# Varying a nanobody against a bacterial TfoX N-terminal domain-containing protein

The target was a bacterial TfoX N-terminal domain-containing protein: MPINEKLNDRVREALAELPHVEEKYMFGGVCYMVNDKMCVGVVGDQLMCRVGEENLEAVQERPGCEQMQMNGRPMKAYVLVSEQGMLTNSDFHFWIDTCLAFNPHAKAAAKRKAK

The starting binder was a nanobody (VHH): EVQLVESGGGLVQPGGSLTLSCAASGFTFSSYGMAWYRQAPGKKRELVAGIDVGGGGQYMDSVKGRFTISRDNAKNSVYLQMNSLRAEDTAVYYCAREFDLDAPFGVDVDSWGQGTLVTVSS

Predicted structure:
Amino acid sequence: MPINEKLNDRVREALAELPHVEEKYMFGGVCYMVNDKMCVGVVGDQLMCRVGEENLEAVQERPGCEQMQMNGRPMKAYVLVSEQGMLTNSDFHFWIDTCLAFNPHAKAAAKRKAK
Amino acid sequence: EVQLVESGGGLVQPGGSLTLSCAASGFTFSSYGMAWYRQAPGKKRELVAGIDVGGGGQYMDSVKGRFTISRDNAKNSVYLQMNSLRAEDTAVYYCAREFDLDAPFGVDVDSWGQGTLVTVSS
């Protein structure tokens, strides 16, 4: 099913002042690369948040938050946040800020070109 | 050294089929997700299909039902079966290794092949 466009617009607006943001299509959604590193995305009706392995335990108990899984494999640094986790504007921005705080520490693939 | 070598590209008629292969070396192949990307002239490289370590395939909507990704860990190879080819499938196709097993497909590629050209004549 297509992504929640209202949620996607909120994310786009929240990142609008940042200088190096790229939207990328992925399976099932859209991700936002900040400084060439995956930061936050939208998958269906949920916010996909790259919070980092260290932070996952700290945020996992928040309403609407669950560790992201890919084909049954738990992802160490990612959570999915449902509408219940974003009921207020403050809740929504908590997740955006968490992703942005982790982003400078995120690892990225080395840029490589086909020869 | 990580090496990815694509083969199987060529000229094909619309409605035709091709099988692309990617031979991998220099890493523990069975421990990585793999993907196919393509790049048409003047366009950015785009994700086509991905396959996880357990063999689960995912596809972009533009190729669902026509393309099938598979892997053979004994041969360190990933394949793309392309059926019902269309002119818009013309592109250089690249094999890719995912950077991190804990990342979504299509966001963190750390290794690319040199590409194989598929031309669908119409």
């Amino acid at each position: 099913m297509p992504i929640n466009e209202k949620l996607n617009d909120r994310v786009r607006e929240a990142l609008a002042e940042l200088p190096h943001v790229e939207e990328k299509y992925m399976f099932g959604g859209v991700c936002y690369m900040v400084n060439d590193k995956m930061c936050v995305g939208v998958v269906g009706d949920q916010l996909m948040c790259r919070v980092g392995e260290e932070n996952l335990e700290a945020v996992q108990e928040r309403p609407g938050c669950e560790q992201m899984q890919m084909n049954g494999r738990p992802m160490k640094a990612y959570v999915l946040v449902s509408e219940q986790g974003m009921l207020t504007n403050s809740d929504f921005h908590f997740w955006i800020d968490t992703c942005l705080a982790f982003n400078p520490h995120a690892k990225a693939a080395a840029k490589r070109k086909a020869k | 050294e990580v090496q990815l070598v694509e083969s199987g590209g060529g000229l094909v008629q619309p409605g035709g089929s091709l099988t692309l292969s990617c031979a991998a070396s220099g890493f523990t192949f069975s421990s990585y997700g793999m993907a196919w990307y393509r790049q048409a002239p003047g366009k950015k490289r785009e994700l086509v299909a991905g396959i996880d370590v357990g063999g689960g395939g995912q596809y972009m909507d533009s190729v669902k039902g026509r393309f099938t990704i598979s892997r053979d860990n004994a041969k360190n190879s990933v394949y793309l079966q392309m059926n019902s080819l269309r002119a818009e499938d013309t592109a250089v196709y690249y094999c890719a290794r995912e950077f991190d097993l804990d990342a979504p497909f299509g966001v963190d590629v750390d290794s690319w092949g040199q590409g194989t050209l598929v031309t669908v004549s119409s």

All structures and outcomes here were predicted by computer, and none was measured. Numbering runs sequentially along each chain and follows no antibody scheme.

The site centred on target strands carrying M26, M33, M38, M48 and Y78, bordered by loops bearing F27, M70 to A77, and K107 to A109. The binder's CDR3 loop lay across this surface, while its CDR2 and framework gathered around target F27.

## CDR3 and the methionine-rich strands

The first mutant, P104G, replaced a CDR3 proline nestled against target M26, M48, M75 and Y78. It underperformed the starting design in silico by a wide margin, and no reliable binding pose emerged. Glycine probably gave up both the ring's nonpolar surface and its restraint on the loop.

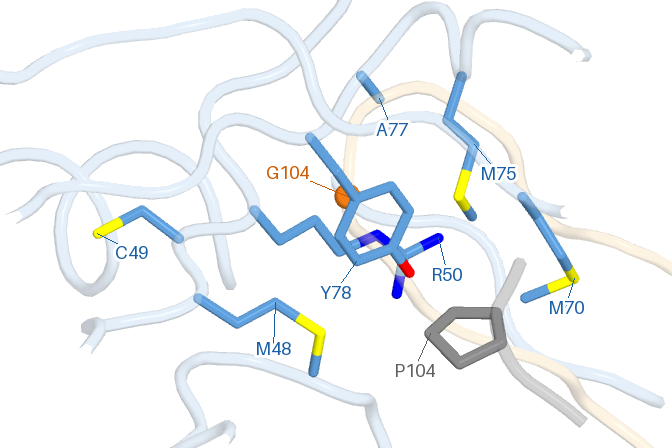
P104G overlaid on the earlier pose, with the old side chain gray, the new residue orange, and target residues including M48, M75 and Y78 blue. Here and below, any dashes link polar atoms that lie close in one sampled model; only those that persist from model to model count as bonds in the text.

With the start still serving as the working design, V107W enlarged a CDR3 valine that touched target M33 and M38. This mutant greatly underperformed in silico. Its placement was uncertain, but the indole may have been too bulky to settle among the methionines.

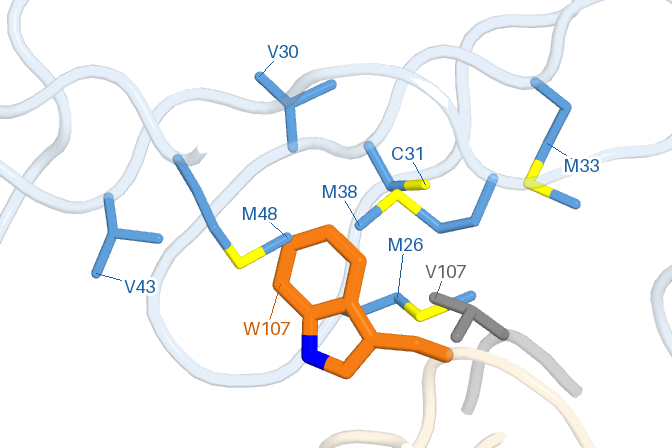
V107W beside target M26, C31, M33 and M38.

V107Y put tyrosine at the same contact with target M33 and M38. It too underperformed heavily in silico, without a dependable pose. The pair of results suggested little room there for a large, rigid ring.

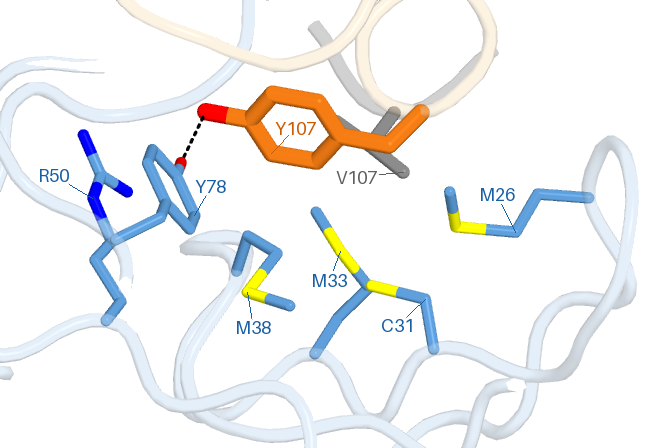
V107Y with target M26, M33, M38 and Y78.

## The rim of the site

Q58I and D108V came together. Binder Q58, in CDR2, rested against target F27, while D108, in CDR3, only grazed target M33, R50, K107 and A109. The mutant underperformed in silico and could not be placed reliably. Losing an acid near basic residues may have hurt, although neither substitution was tested alone.

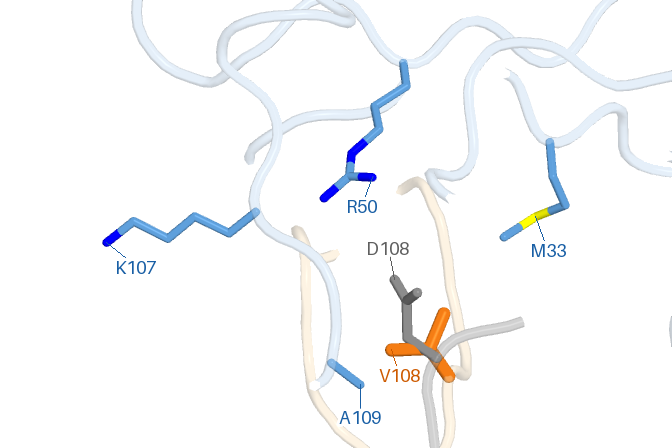
D108V overlaid on the earlier pose, near target M33, R50, K107 and A109.

D102Y exchanged the CDR3 aspartate lying against target K76 for tyrosine. In silico, it underperformed the working design. No clear pose resulted, but a small acid plausibly suited the lysine's surroundings better than a neutral ring did.

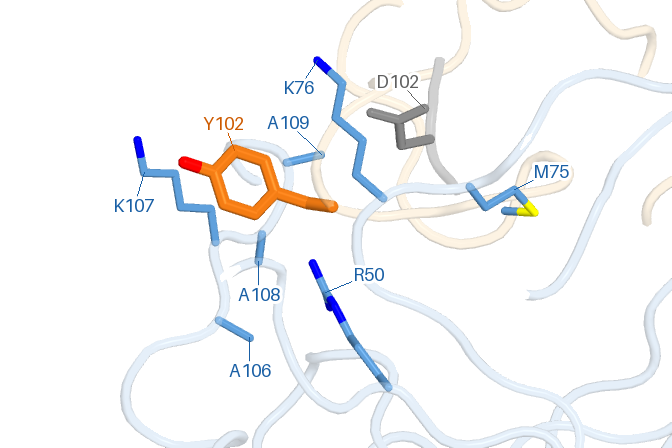
D102Y superimposed on the earlier pose, with target R50, M75, K76 and K107.

At the end of CDR3, S111N altered a serine that just brushed target R112. The mutant underperformed in silico, and its position on the target was unresolved. So faint an original contact did not explain the loss.

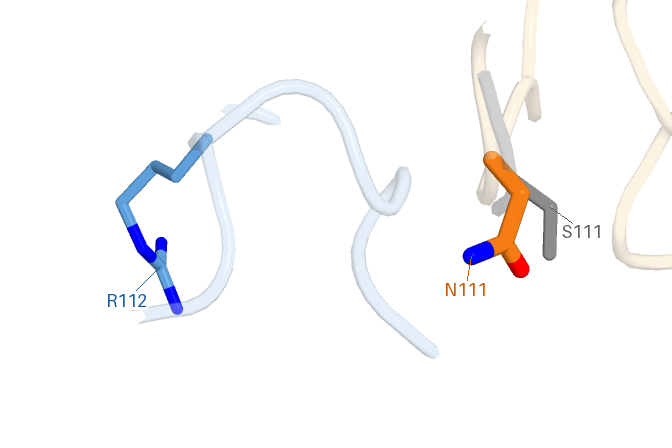
S111N beside target R112.

## Around target F27, M70 and N71

Y59V shortened a CDR2 tyrosine in marginal contact with target F27. It underperformed in silico and gave no trustworthy pose. The tyrosine may have mattered more for supporting the nanobody's own structure than for touching the target.

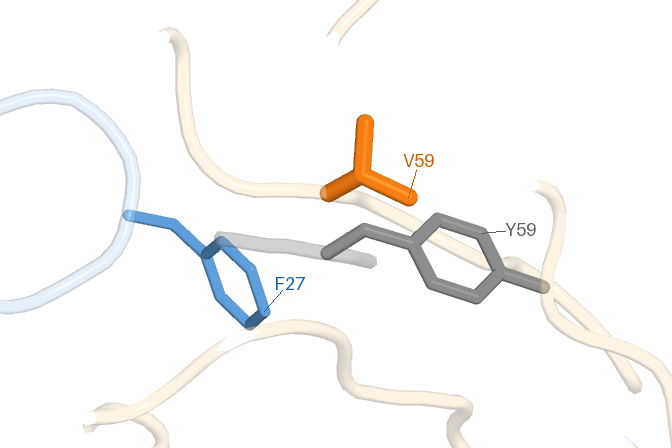
Y59V near target F27.

The next mutant combined Y59R, at that same peripheral position, with D52N, which changed a CDR2 aspartate hydrogen-bonded to target N71. It underperformed severely in silico, leaving the complex ill defined. Asparagine can still form hydrogen bonds, but it lacks the charge and trades an acceptor for a donor. That change, the new arginine, or both could have been responsible.

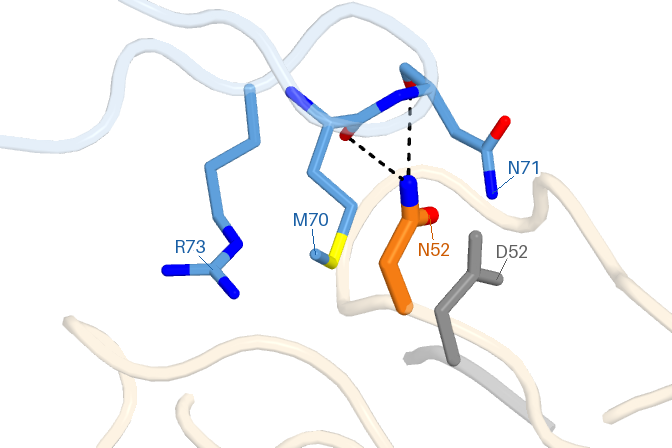
D52N with target M70, N71 and R73.

F105Y added a hydroxyl to the CDR3 ring that contacted target F27 and M70, while V109W enlarged a binder valine that skimmed target A109. Together they strongly underperformed in silico, with no settled pose. A polar group in a greasy contact and excess bulk at the edge were both possible causes.

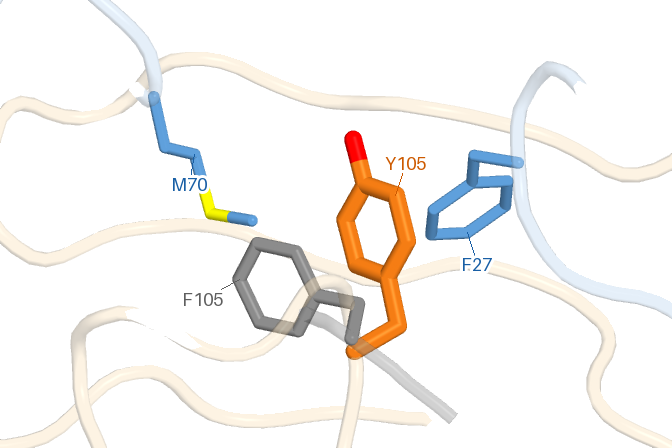
F105Y overlaid on the earlier pose, beside target F27 and M70.

## CDR3 from target R50 across to K24

D108E lengthened the binder acid that lay at the limit of contact with target M33, R50, K107 and A109. It outperformed the start in silico and became the working design. E108 now lay against target M33, and the contact with target M26 passed from binder P104 to V107. The extra methylene probably improved reach while preserving a charge suited to the nearby basic residues.

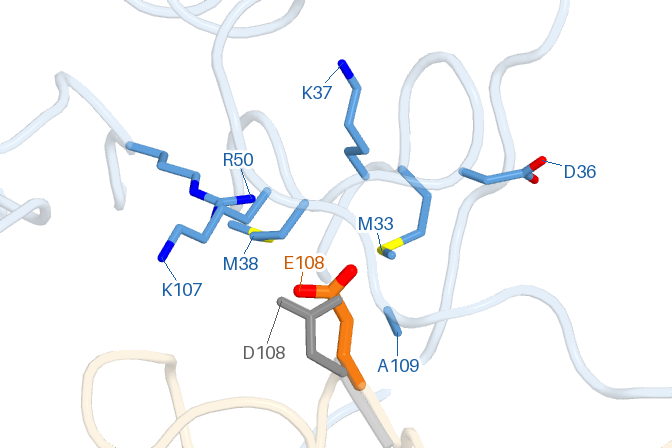
D108E among target M33, M38, R50 and K107.

On this background, F99M and P104M were paired in CDR3. F99 had leaned on target K107, A108 and A109, and P104 on target M48, M68 and Y78. In silico, the mutant underperformed by a large margin and lacked a credible pose. Both positions stayed hydrophobic, so ring shape or rigidity likely mattered at one or both.

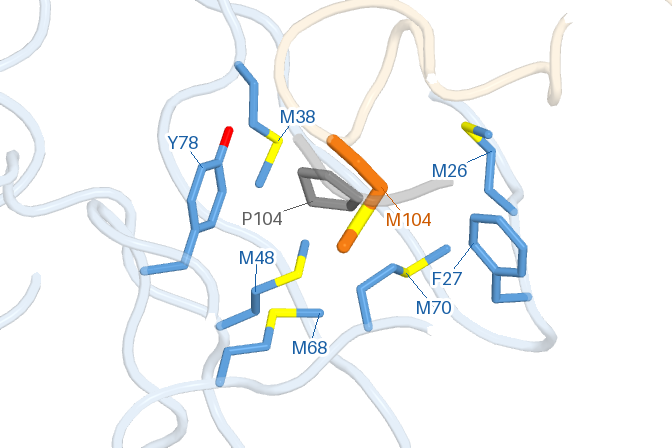
P104M with target M26, M48, M68 and Y78.

G106V introduced a side chain where CDR3 passed lightly over target M26 and F27. The mutant greatly underperformed the working design in silico, and its contacts could not be assigned. Valine may have crowded the target or resisted a backbone turn that glycine allowed.

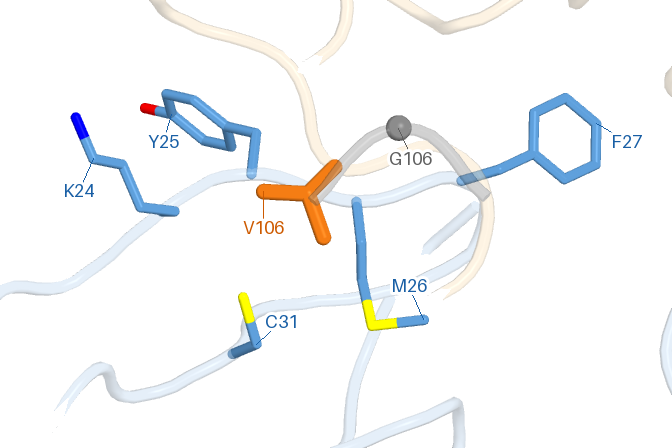
G106V near target K24, Y25, M26 and F27.

V107I and V109I each added a carbon to CDR3. Binder V107 by then touched target M26, C31, M33 and M38, with a backbone hydrogen bond to target K24, whereas binder V109 hardly reached target A109. The pair outperformed the working design in silico, and both were carried forward with D108E.

I107 kept the valine's contacts except M38, and I109 remained peripheral. In the binder framework, Y37 gained a hydrogen bond and close contact with target K24, and M60 reached target Y25. Modest extra volume may have seated the binder better, though the gain could not be assigned to either isoleucine alone.

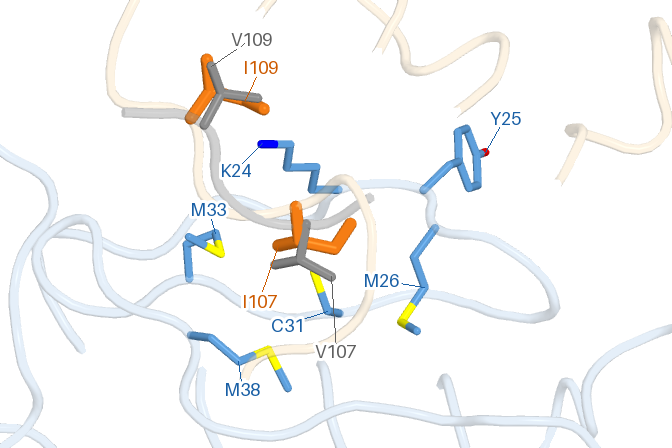
V107I and V109I with target K24, M26, C31, M33 and M38.

## The binder loops and their neighbours across the site

F99L and D102L placed leucines in CDR3. Binder F99 had covered target K107 to A109, while D102 touched target M75 and K76 and hydrogen-bonded to the backbone of K76 and A77. This mutant underperformed sharply in silico, with no reliable placement. A leucine side chain cannot make those hydrogen bonds, a likely cost, though losing the aromatic ring could also have contributed.

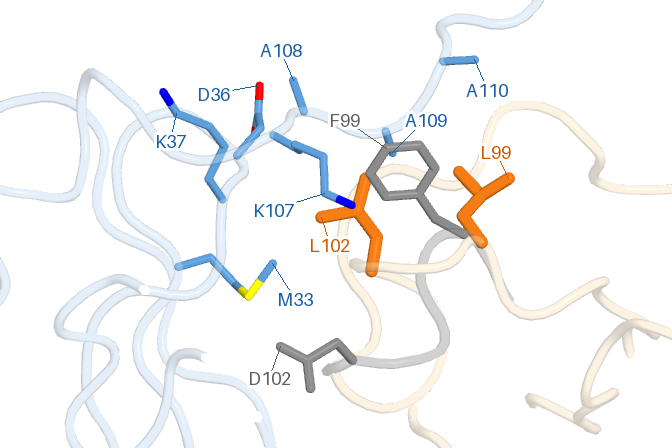
D102L and F99L overlaid on the earlier pose, with target K37, K107, A108 and A109.

F105P replaced a CDR3 phenylalanine whose only substantial contact at this stage was target F27. It outperformed the working design in silico by a wide margin and was retained. P105 met both F27 and M70 of the target. Following P104, a second proline may have held the loop in a favorable shape while supplying a compact nonpolar surface.

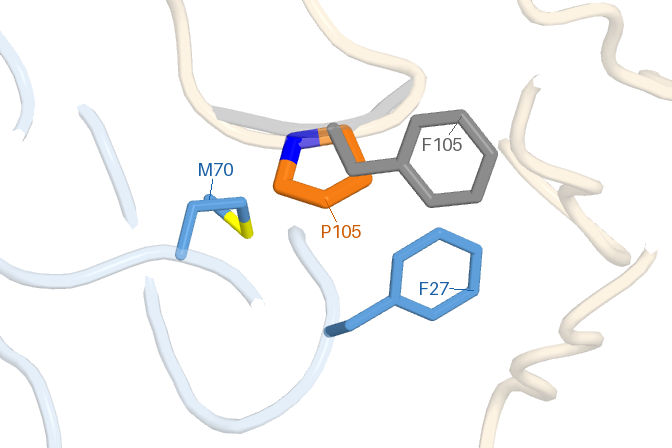
F105P beside target F27 and M70.

D102F and D110N then removed acids from CDR3. Binder D102 still touched target M75 and K76 and bonded to the K76 and A77 backbone, while D110 only grazed target A109. In silico, the mutant underperformed heavily and yielded no convincing pose. Every mutant lacking D102 had fared worse, consistent with a role for its carboxylate, although D110N was never isolated.

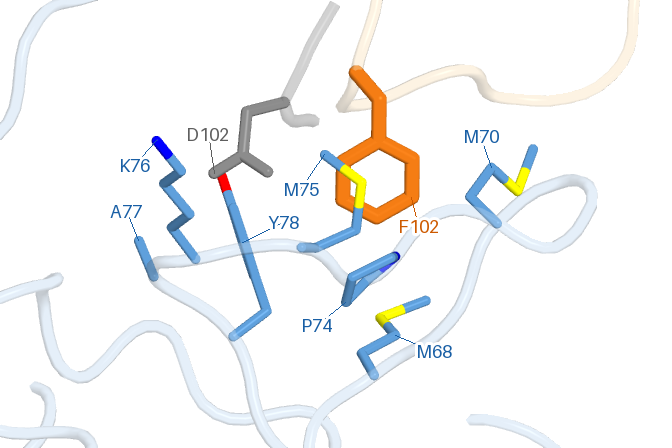
D102F near target M75, K76, A77 and Y78.

G50Q and I107Q introduced glutamines into CDR2 and CDR3. Binder G50 had scarcely met target F27, whereas I107 lay against target K24, M26, C31 and M33 and bonded to K24 through its backbone. The mutant greatly underperformed in silico, and its pose was uncertain. An amide probably suited the nonpolar patch poorly, and a side chain at binder position 50 may have added crowding.

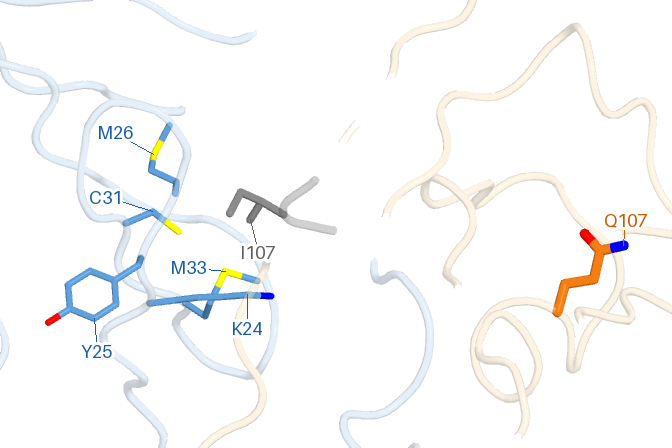
I107Q superimposed on the earlier pose, with target K24, M26, C31 and M33.

## The whole interface

The best design carried F105P, V107I, D108E and V109I, and far outperformed the start in silico.

Its sequence was: EVQLVESGGGLVQPGGSLTLSCAASGFTFSSYGMAWYRQAPGKKRELVAGIDVGGGGQYMDSVKGRFTISRDNAKNSVYLQMNSLRAEDTAVYYCAREFDLDAPPGIEIDSWGQGTLVTVSS

In its confidently predicted interface, binder E108 formed a salt bridge with target R50, touched target M38 and hydrogen-bonded to the M38 backbone. Framework residues R45 and W112 met target K115 and A114, respectively.

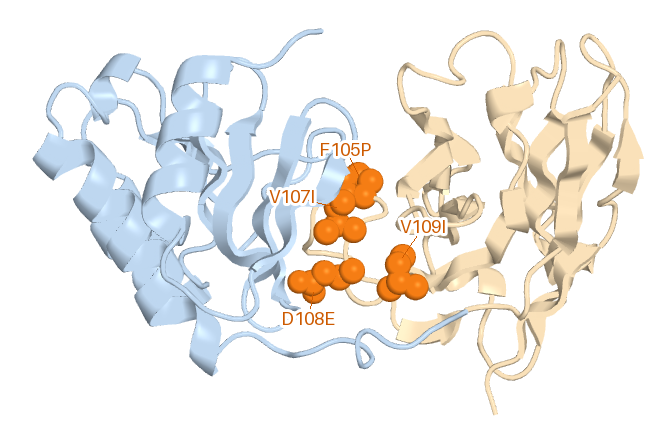
The final complex, with the target pale blue, the binder pale orange and the side chains that differ from the start as orange spheres.

The predictions favored compact nonpolar side chains over the target's methionine-rich surface: prolines at binder positions 104 and 105, followed by glycine at 106 and a branched aliphatic residue at 107. They favored an acid on either side, with D102 bonding to the target's K76 and A77 backbone and E108 reaching target R50.

Around this core, the best model kept binder F99 against target K107 to A109, and binder L47, Q58 and M60 around target F27. Binder Y37 and D52 supplied hydrogen bonds to target K24 and N71.

The predictions argued against large aromatics at binder position 107, glycine at 104, valine at 106 and replacing the acid at 102 with a bulky neutral residue. Even the lightly engaged Y59 and S111 were better left alone than changed as they were here.